Biochemist: This site asks for two things at once. Its helices show small apolar residues (A39, A43, A47, A140) and one aromatic, F144, which favor greasy side chains packed closely. Around them sit polar and charged groups (E35, Q31, S42, D130, T136) and exposed backbone that want polar partners. The target is a DUF302 domain-containing protein from Rhodobacterales.
Target sequence: MRILMALVTGVFLAGTAMAGDNGIIRKESAQGVDETMDALQSALEGAGLTIFARVDHGAGAEGVGEDIGASQLLIFGNPKLGTQAMLDDRSAGLFLPMKVAVFEDETGKTMIAYEDPAAMLGQLGGVAEDAAYIQTMTGALGTFTDGAAQ
The binder is a 64-residue minibinder that docks with two helices.
Starting design: QDADESDDDMIEEIEKLLRYLRNRLAKNEDGGGSSKKAKVIRRQLRYYERKLEELLRRRAERQQ

The two are predicted to dock like this:
């Protein structure tokens, strides 16, 4: 029965968040921006992924006299996956490494946002729509952002 | 390659993460660490343990 799949989806609906119109996946975090970022970074490091940068956009805005609330960006990756994508299409380097934004929206909610790898890389002519690295990146982003959002 | 290889990579990553989190929890308790930090680590452990179980079940089903 196809409705029973909705029950399974209901348990992990947050883990299968749907991409928006422009290929950006958004989900809410139960924690604040710093806590969500710390949990995400710790999980990625513990899983053996490389953290390339953590950018504090909120501090950047403050530096120019503006207040955008808490807003941070984590840049991370797995060179094995990134290299495979760039071997298929060098333009993939424009979209890699992977990145996740965590910010407080205008209503005070902590939001997580990232690009759907299929939407991000699928626009490249050398990248197969069903490429293994797209599936791996999609799973990793979904899993680790859901974990951070707990 | 196919989805099986992707799941195997994720299983390895989560197994590594679980060892890391268990080690962090043990160090936190030995060092008289914050109960808030321990609560966060335990919540993470529950999530990633369930995710690992799901992935292992999927792999077992494919071998049918």
């Amino acid at each position: 029965m196809r409705i029973l799949m909705a029950l399974v989806t209901g348990v992990f609906l947050a883990g299968t968040a749907m991409a928006g119109d422009n290929g950006i996946i958004r989900k809410e975090s139960a924690q604040g921006v710093d806590e969500t970022m710390d949990a995400l970074q710790s999980a990625l490091e513990g899983a053996g992924l490389t953290i390339f940068a953590r950018v504090d956009h909120g501090a950047g805005a403050e530096g120019v006299g503006e207040d955008i609330g808490a807003s941070q960006l984590l840049i991370f990756g797995n060179p094995k996956l990134g290299t495979q994508a760039m071997l298929d299409d060098r333009s993939a380097g424009l979209f890699l490494p992977m990145k996740v934004a965590v910010f407080e929206d205008e209503t005070g909610k902590t939001m997580i946002a990232y690009e759907d790898p299929a939407a991000m890389l699928g626009q490249l002519g050398g990248v197969a729509e069903d490429a293994a690295y797209i599936q791996t990146m999609t799973g990793a982003l979904g899993t680790f952002t859901d974990g951070a959002a707990q | 390659q196919d989805a099986d290889e992707s799941d195997d990579d994720m299983i390895e990553e989560i197994e590594k993460l679980l060892r890391y989190l268990r080690n962090r929890l043990a160090k936190n308790e030995d060092g008289g660490g914050s109960s808030k930090k321990a609560k966060v680590i335990r919540r993470q452990l529950r999530y990633y343990e369930r995710k690992l179980e799901e992935l292992l079940r999927r792999r077992a089903e494919r071998q049918q």
Everything we discuss, structures and binding changes alike, is computed and has not been measured. Let me begin on helix 2 with R43G and Q44G. In the template, R43 hydrogen-bonds to the target's Q31 and packs on Q150, while Q44 hydrogen-bonds to the backbone of G147. What happens when both side chains go?

Structural biologist: The pair is predicted to be strongly deleterious. Neither glycine keeps a steady contact with the target, so the links to Q31, Q150 and G147 all vanish. Nearby, Y47 loses its hydrogen bond to the backbone of T143. Glycine has no side chain to reach with, which probably explains much of the loss, but the round can't divide it between the two positions. The template stays as it was.

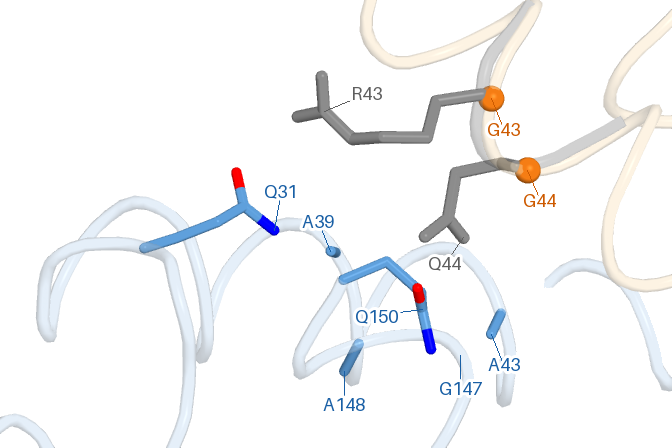
Close-up of R43G and Q44G near target residues Q31, A39, G147 and Q150, with the old side chains in gray, the new ones in orange and the target's residues in blue. Here and below, any dashes link polar atoms that lie close in one sampled model; the text counts only contacts that most of the models share.

Biochemist: Now helix 1. L17 packs on the target's A43, G46 and A47, and its backbone hydrogen-bonds with the backbone of G46. The next edits are L17K and, at the chain's start, Q1F, where Q1 has no steady contact.

Structural biologist: Together they are predicted to be strongly deleterious. The model no longer settles on a reliable way of docking, so there are no new contacts worth reading. The likelier culprit is K17, since it puts a positive charge where leucine met small apolar residues, though Q1F is not cleared. Neither edit is kept.

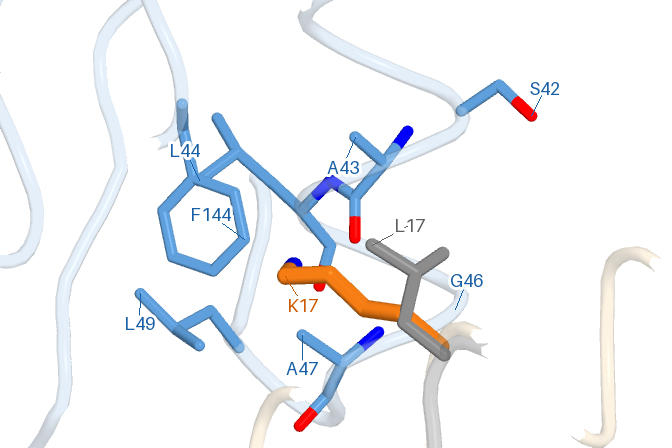
Close-up of L17K, with the variant laid onto the earlier design's pose, near target residues A43, G46, A47 and F144.

Biochemist: What about a gentler change at the same place, L17V, made along with K16R? K16 packs on the target's A47.

Structural biologist: This round is predicted to be deleterious, though less drastically. R16 gains a side-chain hydrogen bond to the backbone of A47, and V17 still packs on A43 and A47 and now reaches F144. What disappears is position 17's backbone hydrogen bond with G46, along with its packing there. That lost bond may be what costs the design, but K16R clouds the reading. The template still has K16 and L17.

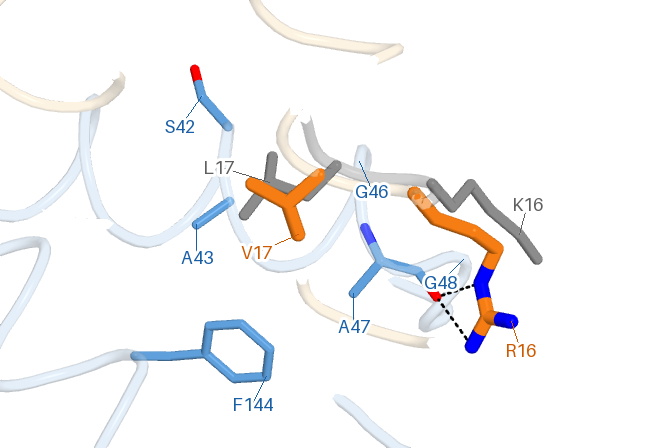
Close-up of L17V and K16R near target residues A43, G46, A47 and F144.

Biochemist: Then a polar but uncharged side chain: L17Q, together with S6N. S6 sits near the start of helix 1 and packs on the target's T136.

Structural biologist: Strongly deleterious, by prediction. Again no trustworthy docking emerges, so the fate of each contact is unknown. Glutamine's polar end is a poor match for the alanines that leucine covers, which may be part of the story, but S6N changed at the same time. Both edits are dropped.

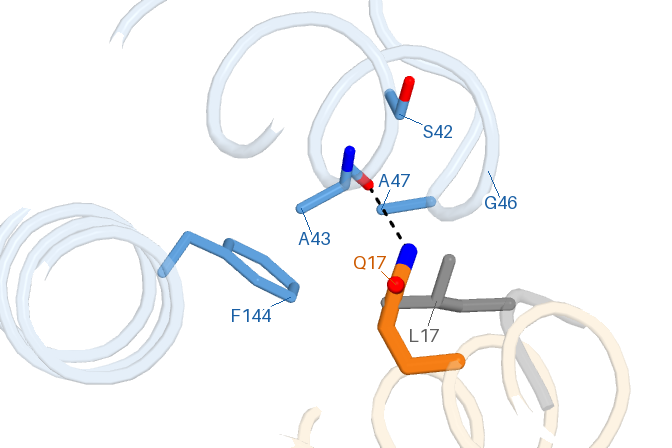
Close-up of L17Q near target residues S42, A43, G46, A47 and F144.

Biochemist: Next, Y47F on helix 2 and I14L on helix 1. Y47 packs on the target's T143, D146, G147 and Q150, and its side chain hydrogen-bonds to the backbone of T143. I14 only grazes T143. Phenylalanine has to give up that hydrogen bond.

Structural biologist: The pair is predicted to be beneficial. F47 does lose the hydrogen bond and its packing on T143, yet it stays packed on D146, G147 and Q150. L14 makes light contact with both T143 and F144. One plausible reason is that a purely apolar ring suits this spot better than one carrying a hydroxyl, though I14L could share the credit. Both edits are carried forward, so the template now has L14 and F47.

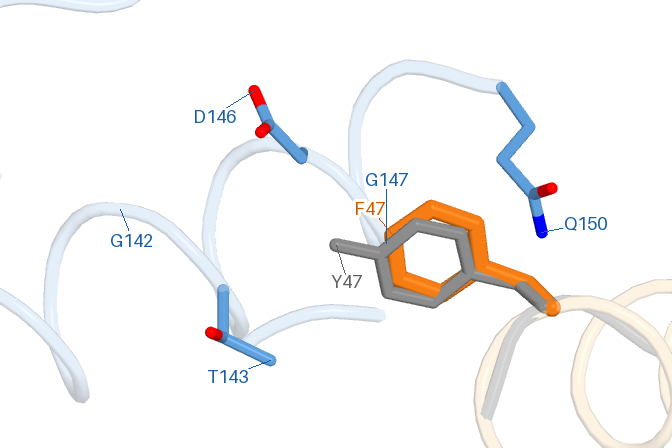
Close-up of Y47F near target residues T143, D146, G147 and Q150.

Biochemist: Suppose F47Y restores the tyrosine, while L14T puts a small, partly polar residue at 14.

Structural biologist: That combination is predicted to be strongly deleterious. The docking itself becomes unreliable, which goes beyond undoing the previous gain. Threonine is shorter and more polar than leucine or isoleucine, so L14T may add to the damage, but the two effects can't be separated. L14 and F47 remain.

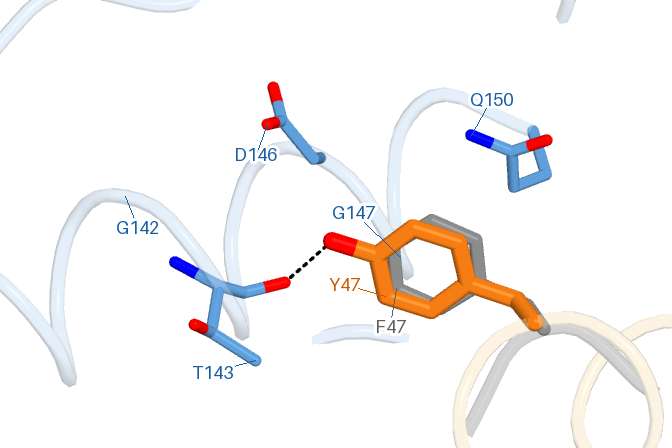
Close-up of F47Y near target residues T143, D146, G147 and Q150.

Biochemist: At the start of helix 1, D2 lies close to the target's D130, negative beside negative. The edits are D2N, which removes that charge, and N28A, at a position with no steady contact.

Structural biologist: They are predicted to be neutral. N2 hydrogen-bonds to the backbone of D130 and packs on A132, while A28 still touches nothing. The clash of like charges was perhaps mild to begin with, so relieving it earns little. The template keeps D2 and N28.

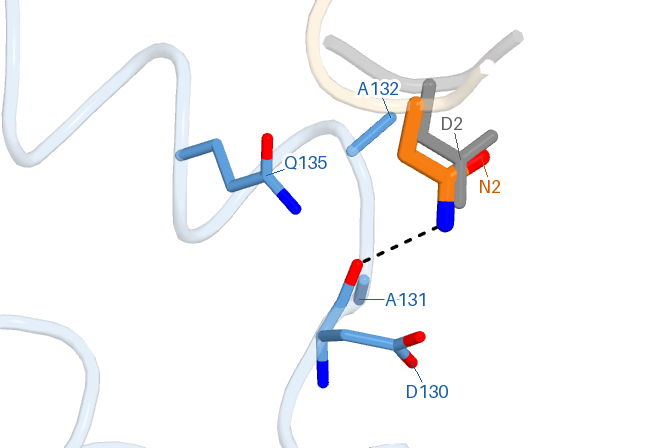
Close-up of D2N near target residues D130, A131, A132 and Q135.

Biochemist: Back to helix 2 for three edits: R43E, Q44H and F47N. In the current template R43 packs on Q150, Q44 only skims A39, and F47 covers D146, G147 and Q150.

Structural biologist: A strongly deleterious result is predicted, with no dependable docking. Asparagine is smaller and far more polar than phenylalanine, and R43E reverses a charge, so either could contribute. The round doesn't say which matters more. All three edits are discarded.

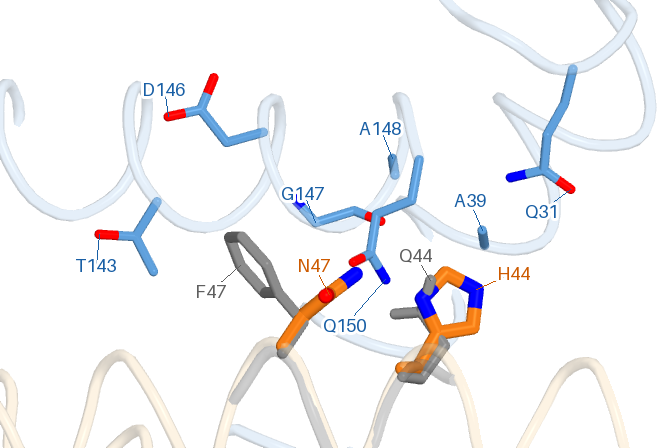
Close-up of Q44H and F47N, with the variant laid onto the earlier design's pose, near target residues A39, D146, G147 and Q150.

Biochemist: M10, on helix 1, packs on the target's A140, T143 and F144. Let's consider M10S with A3N and E5I. A3 lightly meets Q135, and E5 does the same with A132.

Structural biologist: Strongly deleterious, according to the predictions. None of the three new residues holds a steady contact. The largest loss is at position 10, where serine is too short and too polar to replace methionine's cover over A140, T143 and F144. That is the natural suspect, although the other two edits also lose their light touches. M10, A3 and E5 stay.

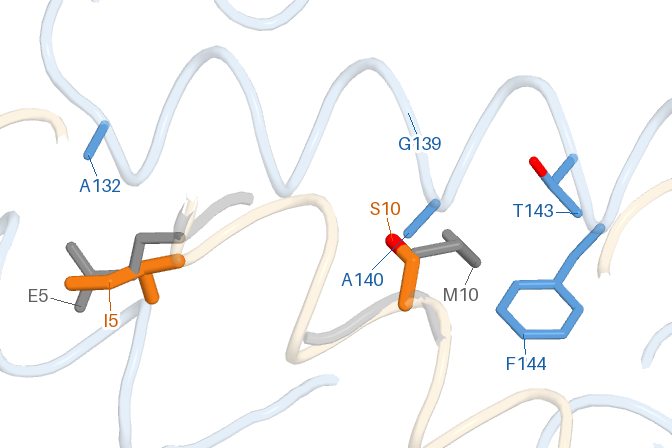
Close-up of M10S and E5I near target residues A132, A140, T143 and F144.

Biochemist: Now S6D and L14Y. S6 currently packs on Q135, and L14 lies lightly against T143 and F144. One edit adds a negative charge and the other a bulky aromatic ring.

Structural biologist: These are predicted to be strongly deleterious, and the binder moves to a different place on the target. D6 now packs on the target's T9 and Y14 on its L7. The binder's D9 forms a salt bridge with the target's R2, and M10 trades A140, T143 and F144 for A6 and T9. Tyrosine may simply be too large for the old fit at 14, but S6D could equally have prompted the move. The template is unchanged.

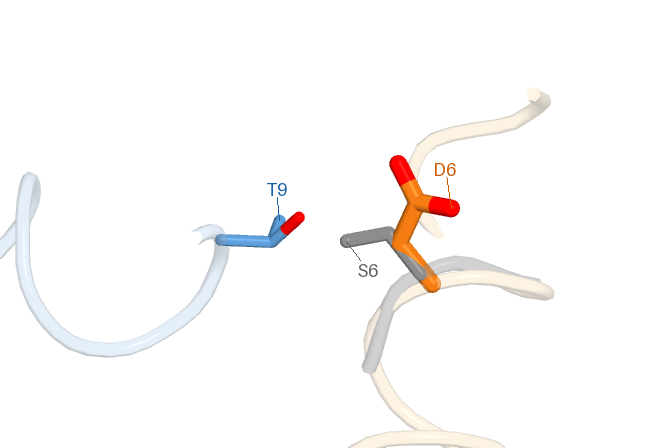
Close-up of S6D near target residue T9, with the old binder laid onto the new pose.

Biochemist: The next set is Y20D, R43H and F47Y. Y20 packs on the target's G46, R43 on Q150. F47Y is back, this time without any change at 14.

Structural biologist: This round is predicted to be deleterious. Y47 regains its hydrogen bond to the backbone of T143 and keeps its packing, D20 still meets G46, and H43 merely brushes Q150. Elsewhere, L17 loses F144 and Y48 loses T143. So the recovered hydrogen bond doesn't rescue the set, perhaps because packing counts for more here. Y20, R43 and F47 are retained.

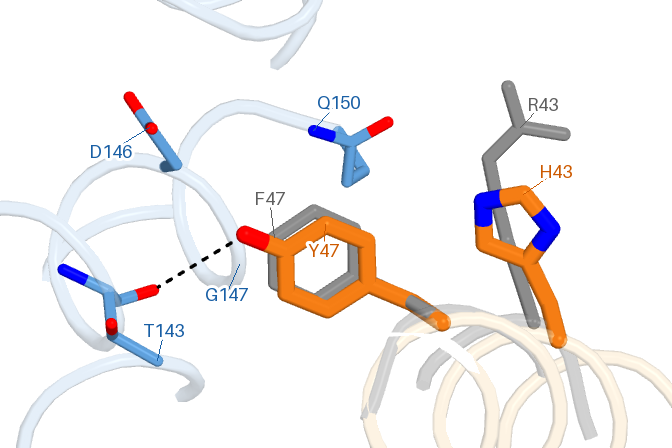
Close-up of F47Y and R43H near target residues T143, D146, G147 and Q150.

Biochemist: What if position 2 becomes greasy? The edits are D2L and E5A.

Structural biologist: Predicted to be neutral. L2 packs on D130, A132 and Q135, whereas A5 gives up the slight contact with A132. The added packing may be offset by that loss or may be worth little at this edge of the interface; the contacts don't decide. D2 and E5 remain in the template.

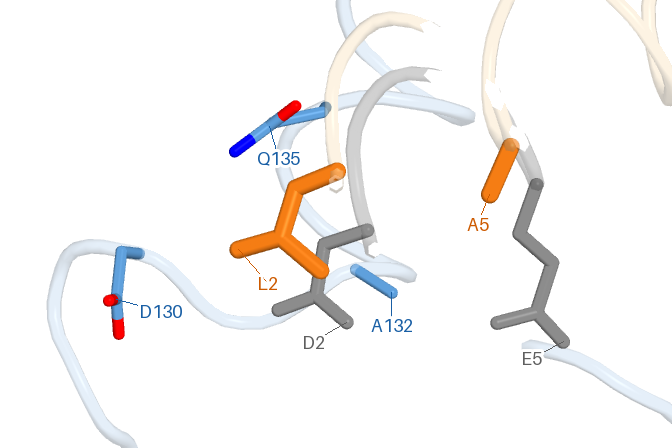
Close-up of D2L and E5A near target residues D130, A132 and Q135.

Biochemist: Y48 is the other helix 2 aromatic, packed on the target's A43, T143, F144 and G147. Here we have Y48V, with R43N and A3T.

Structural biologist: The set is predicted to be strongly deleterious, and the model finds no convincing docked arrangement. Valine is much smaller than tyrosine and would leave part of that four-residue surface uncovered, which is a reasonable partial explanation. R43N also shortens a contact residue, so the blame stays shared. None of the edits is adopted.

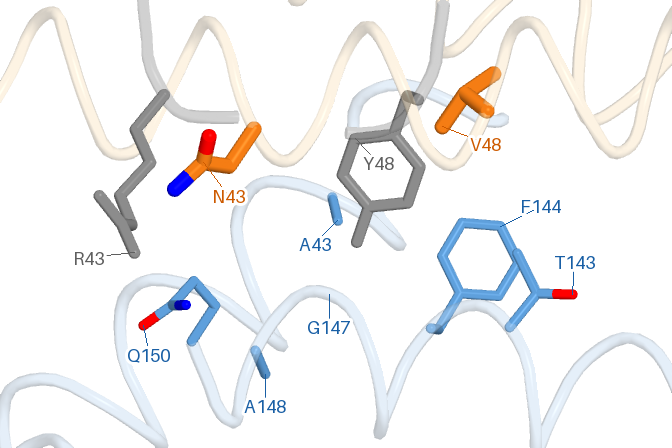
Close-up of Y48V and R43N near target residues A43, T143, F144, G147 and Q150.

Biochemist: Another polar trial at 47: F47Q, paired with Q44K.

Structural biologist: Strongly deleterious, the predictions say, and once more the docking can't be trusted. Glutamine has length but no aromatic face, and its polar group poorly replaces the ring. Q44K adds a charge close by and may also contribute. Q44 and F47 stay put.

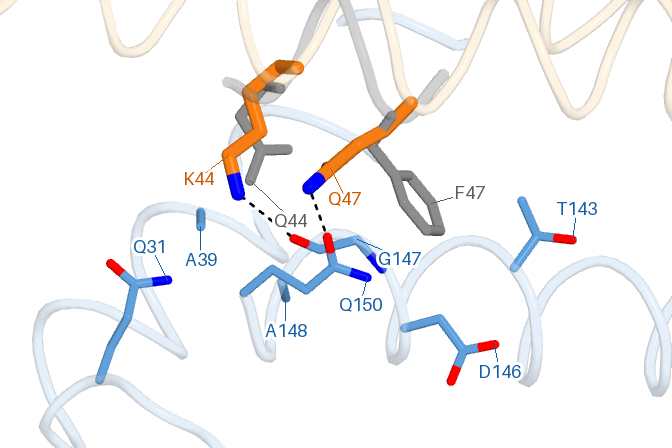
Close-up of F47Q and Q44K near target residues A39, D146, G147 and Q150.

Biochemist: Then L17R with F47A, one edit on each helix. L17 now touches F144 as well as A43, G46 and A47.

Structural biologist: The two are predicted to be strongly deleterious, with no reliable docking left. Arginine brings charge to an apolar contact, and alanine removes nearly all of the ring at 47. Both changes look unfavorable, but we can't weigh one against the other. The template is untouched.

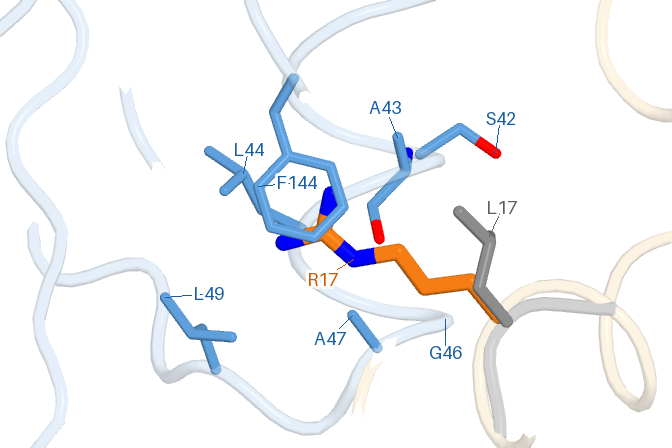
Close-up of L17R, with the variant laid onto the earlier design's pose, near target residues A43, G46, A47 and F144.

Biochemist: S6D returns, now with A3L and K16Y. L14 is left alone.

Structural biologist: A strongly deleterious change is predicted, even though some contacts look good. D6 hydrogen-bonds to T136, and Q44 gains a hydrogen bond to the backbone of A39. Against that, Y16 barely meets G46 where K16 had packed on A47, and L17 loses F144. These shifts seem too small to account for so large a drop, so the cause stays open. No edit is kept.

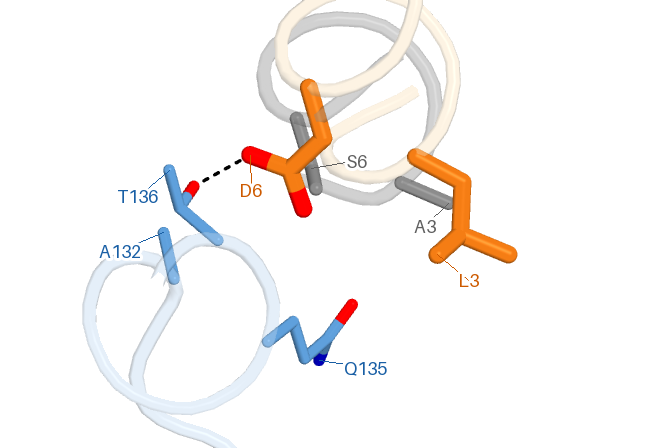
Close-up of S6D and A3L near target residues A132, Q135 and T136.

Biochemist: Consider D2P, E13M and L17A. E13 packs on the target's L49 despite its charge. L17A trims the leucine to a methyl group.

Structural biologist: This set is predicted to be beneficial. M13 packs on A47, L49, A140 and F144, a much broader apolar contact than E13 made. A17 keeps the backbone hydrogen bond with G46 and still packs on A47, while P2 packs on A132. S6 and D9 both gain hydrogen bonds to T136, and L14 now packs on F144. A plausible reading is that methionine covers the greasy surface that the trimmed leucine gives up, though no edit was tested alone. All three are carried forward.

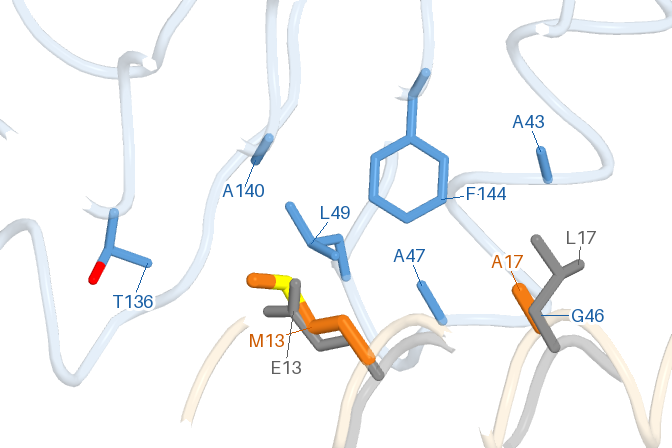
Close-up of L17A and E13M near target residues A43, G46, A47, L49, A140 and F144.

Biochemist: So which design stands as the overall best?

Structural biologist: The one from that round, which combines D2P, E13M, I14L, L17A and Y47F. It is predicted to bind far better than the starting design, with a confidently modelled interface.
Final design: QPADESDDDMIEMLEKALRYLRNRLAKNEDGGGSSKKAKVIRRQLRFYERKLEELLRRRAERQQ

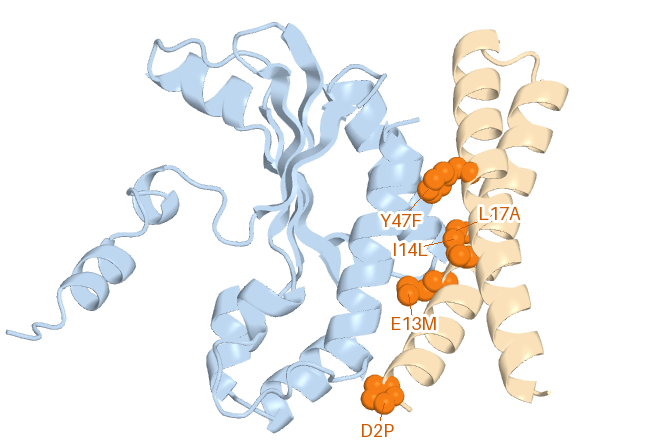
The whole final complex, with the target in pale blue, the binder in pale orange and the side chains that differ from the start as orange spheres.

Biochemist: What, then, does this target want from a binder?

Structural biologist: The predictions favor an apolar core with polar contacts around it. On helix 1, keep methionine at 10 and 13 and leucine at 14, facing A140, F144 and their neighbors. Position 17 favors a small apolar residue that preserves the backbone hydrogen bond with G46. Alanine does so in the best design, valine lost that bond, and lysine, glutamine and arginine all appeared in failing sets.

On helix 2, position 47 wants phenylalanine. Tyrosine, asparagine, glutamine and alanine each came with a predicted loss, always beside other edits. Keep Y48 too, though its only replacement was tested in company.

Around that core, R43 and Q44 are best left alone, since every set that changed them fared worse. S6 also seems worth keeping, as do K16, which packs on A47, and K36, whose salt bridge with E35 was never tested. Position 2 is forgiving: losing its charge near D130 was neutral twice, so proline's share in the final gain is uncertain.

Above all, avoid putting charged or polar side chains at 17 and 47, or shrinking M10. And don't count hydrogen bonds alone: Y47 and D6 each made one in sets that were still predicted to be worse.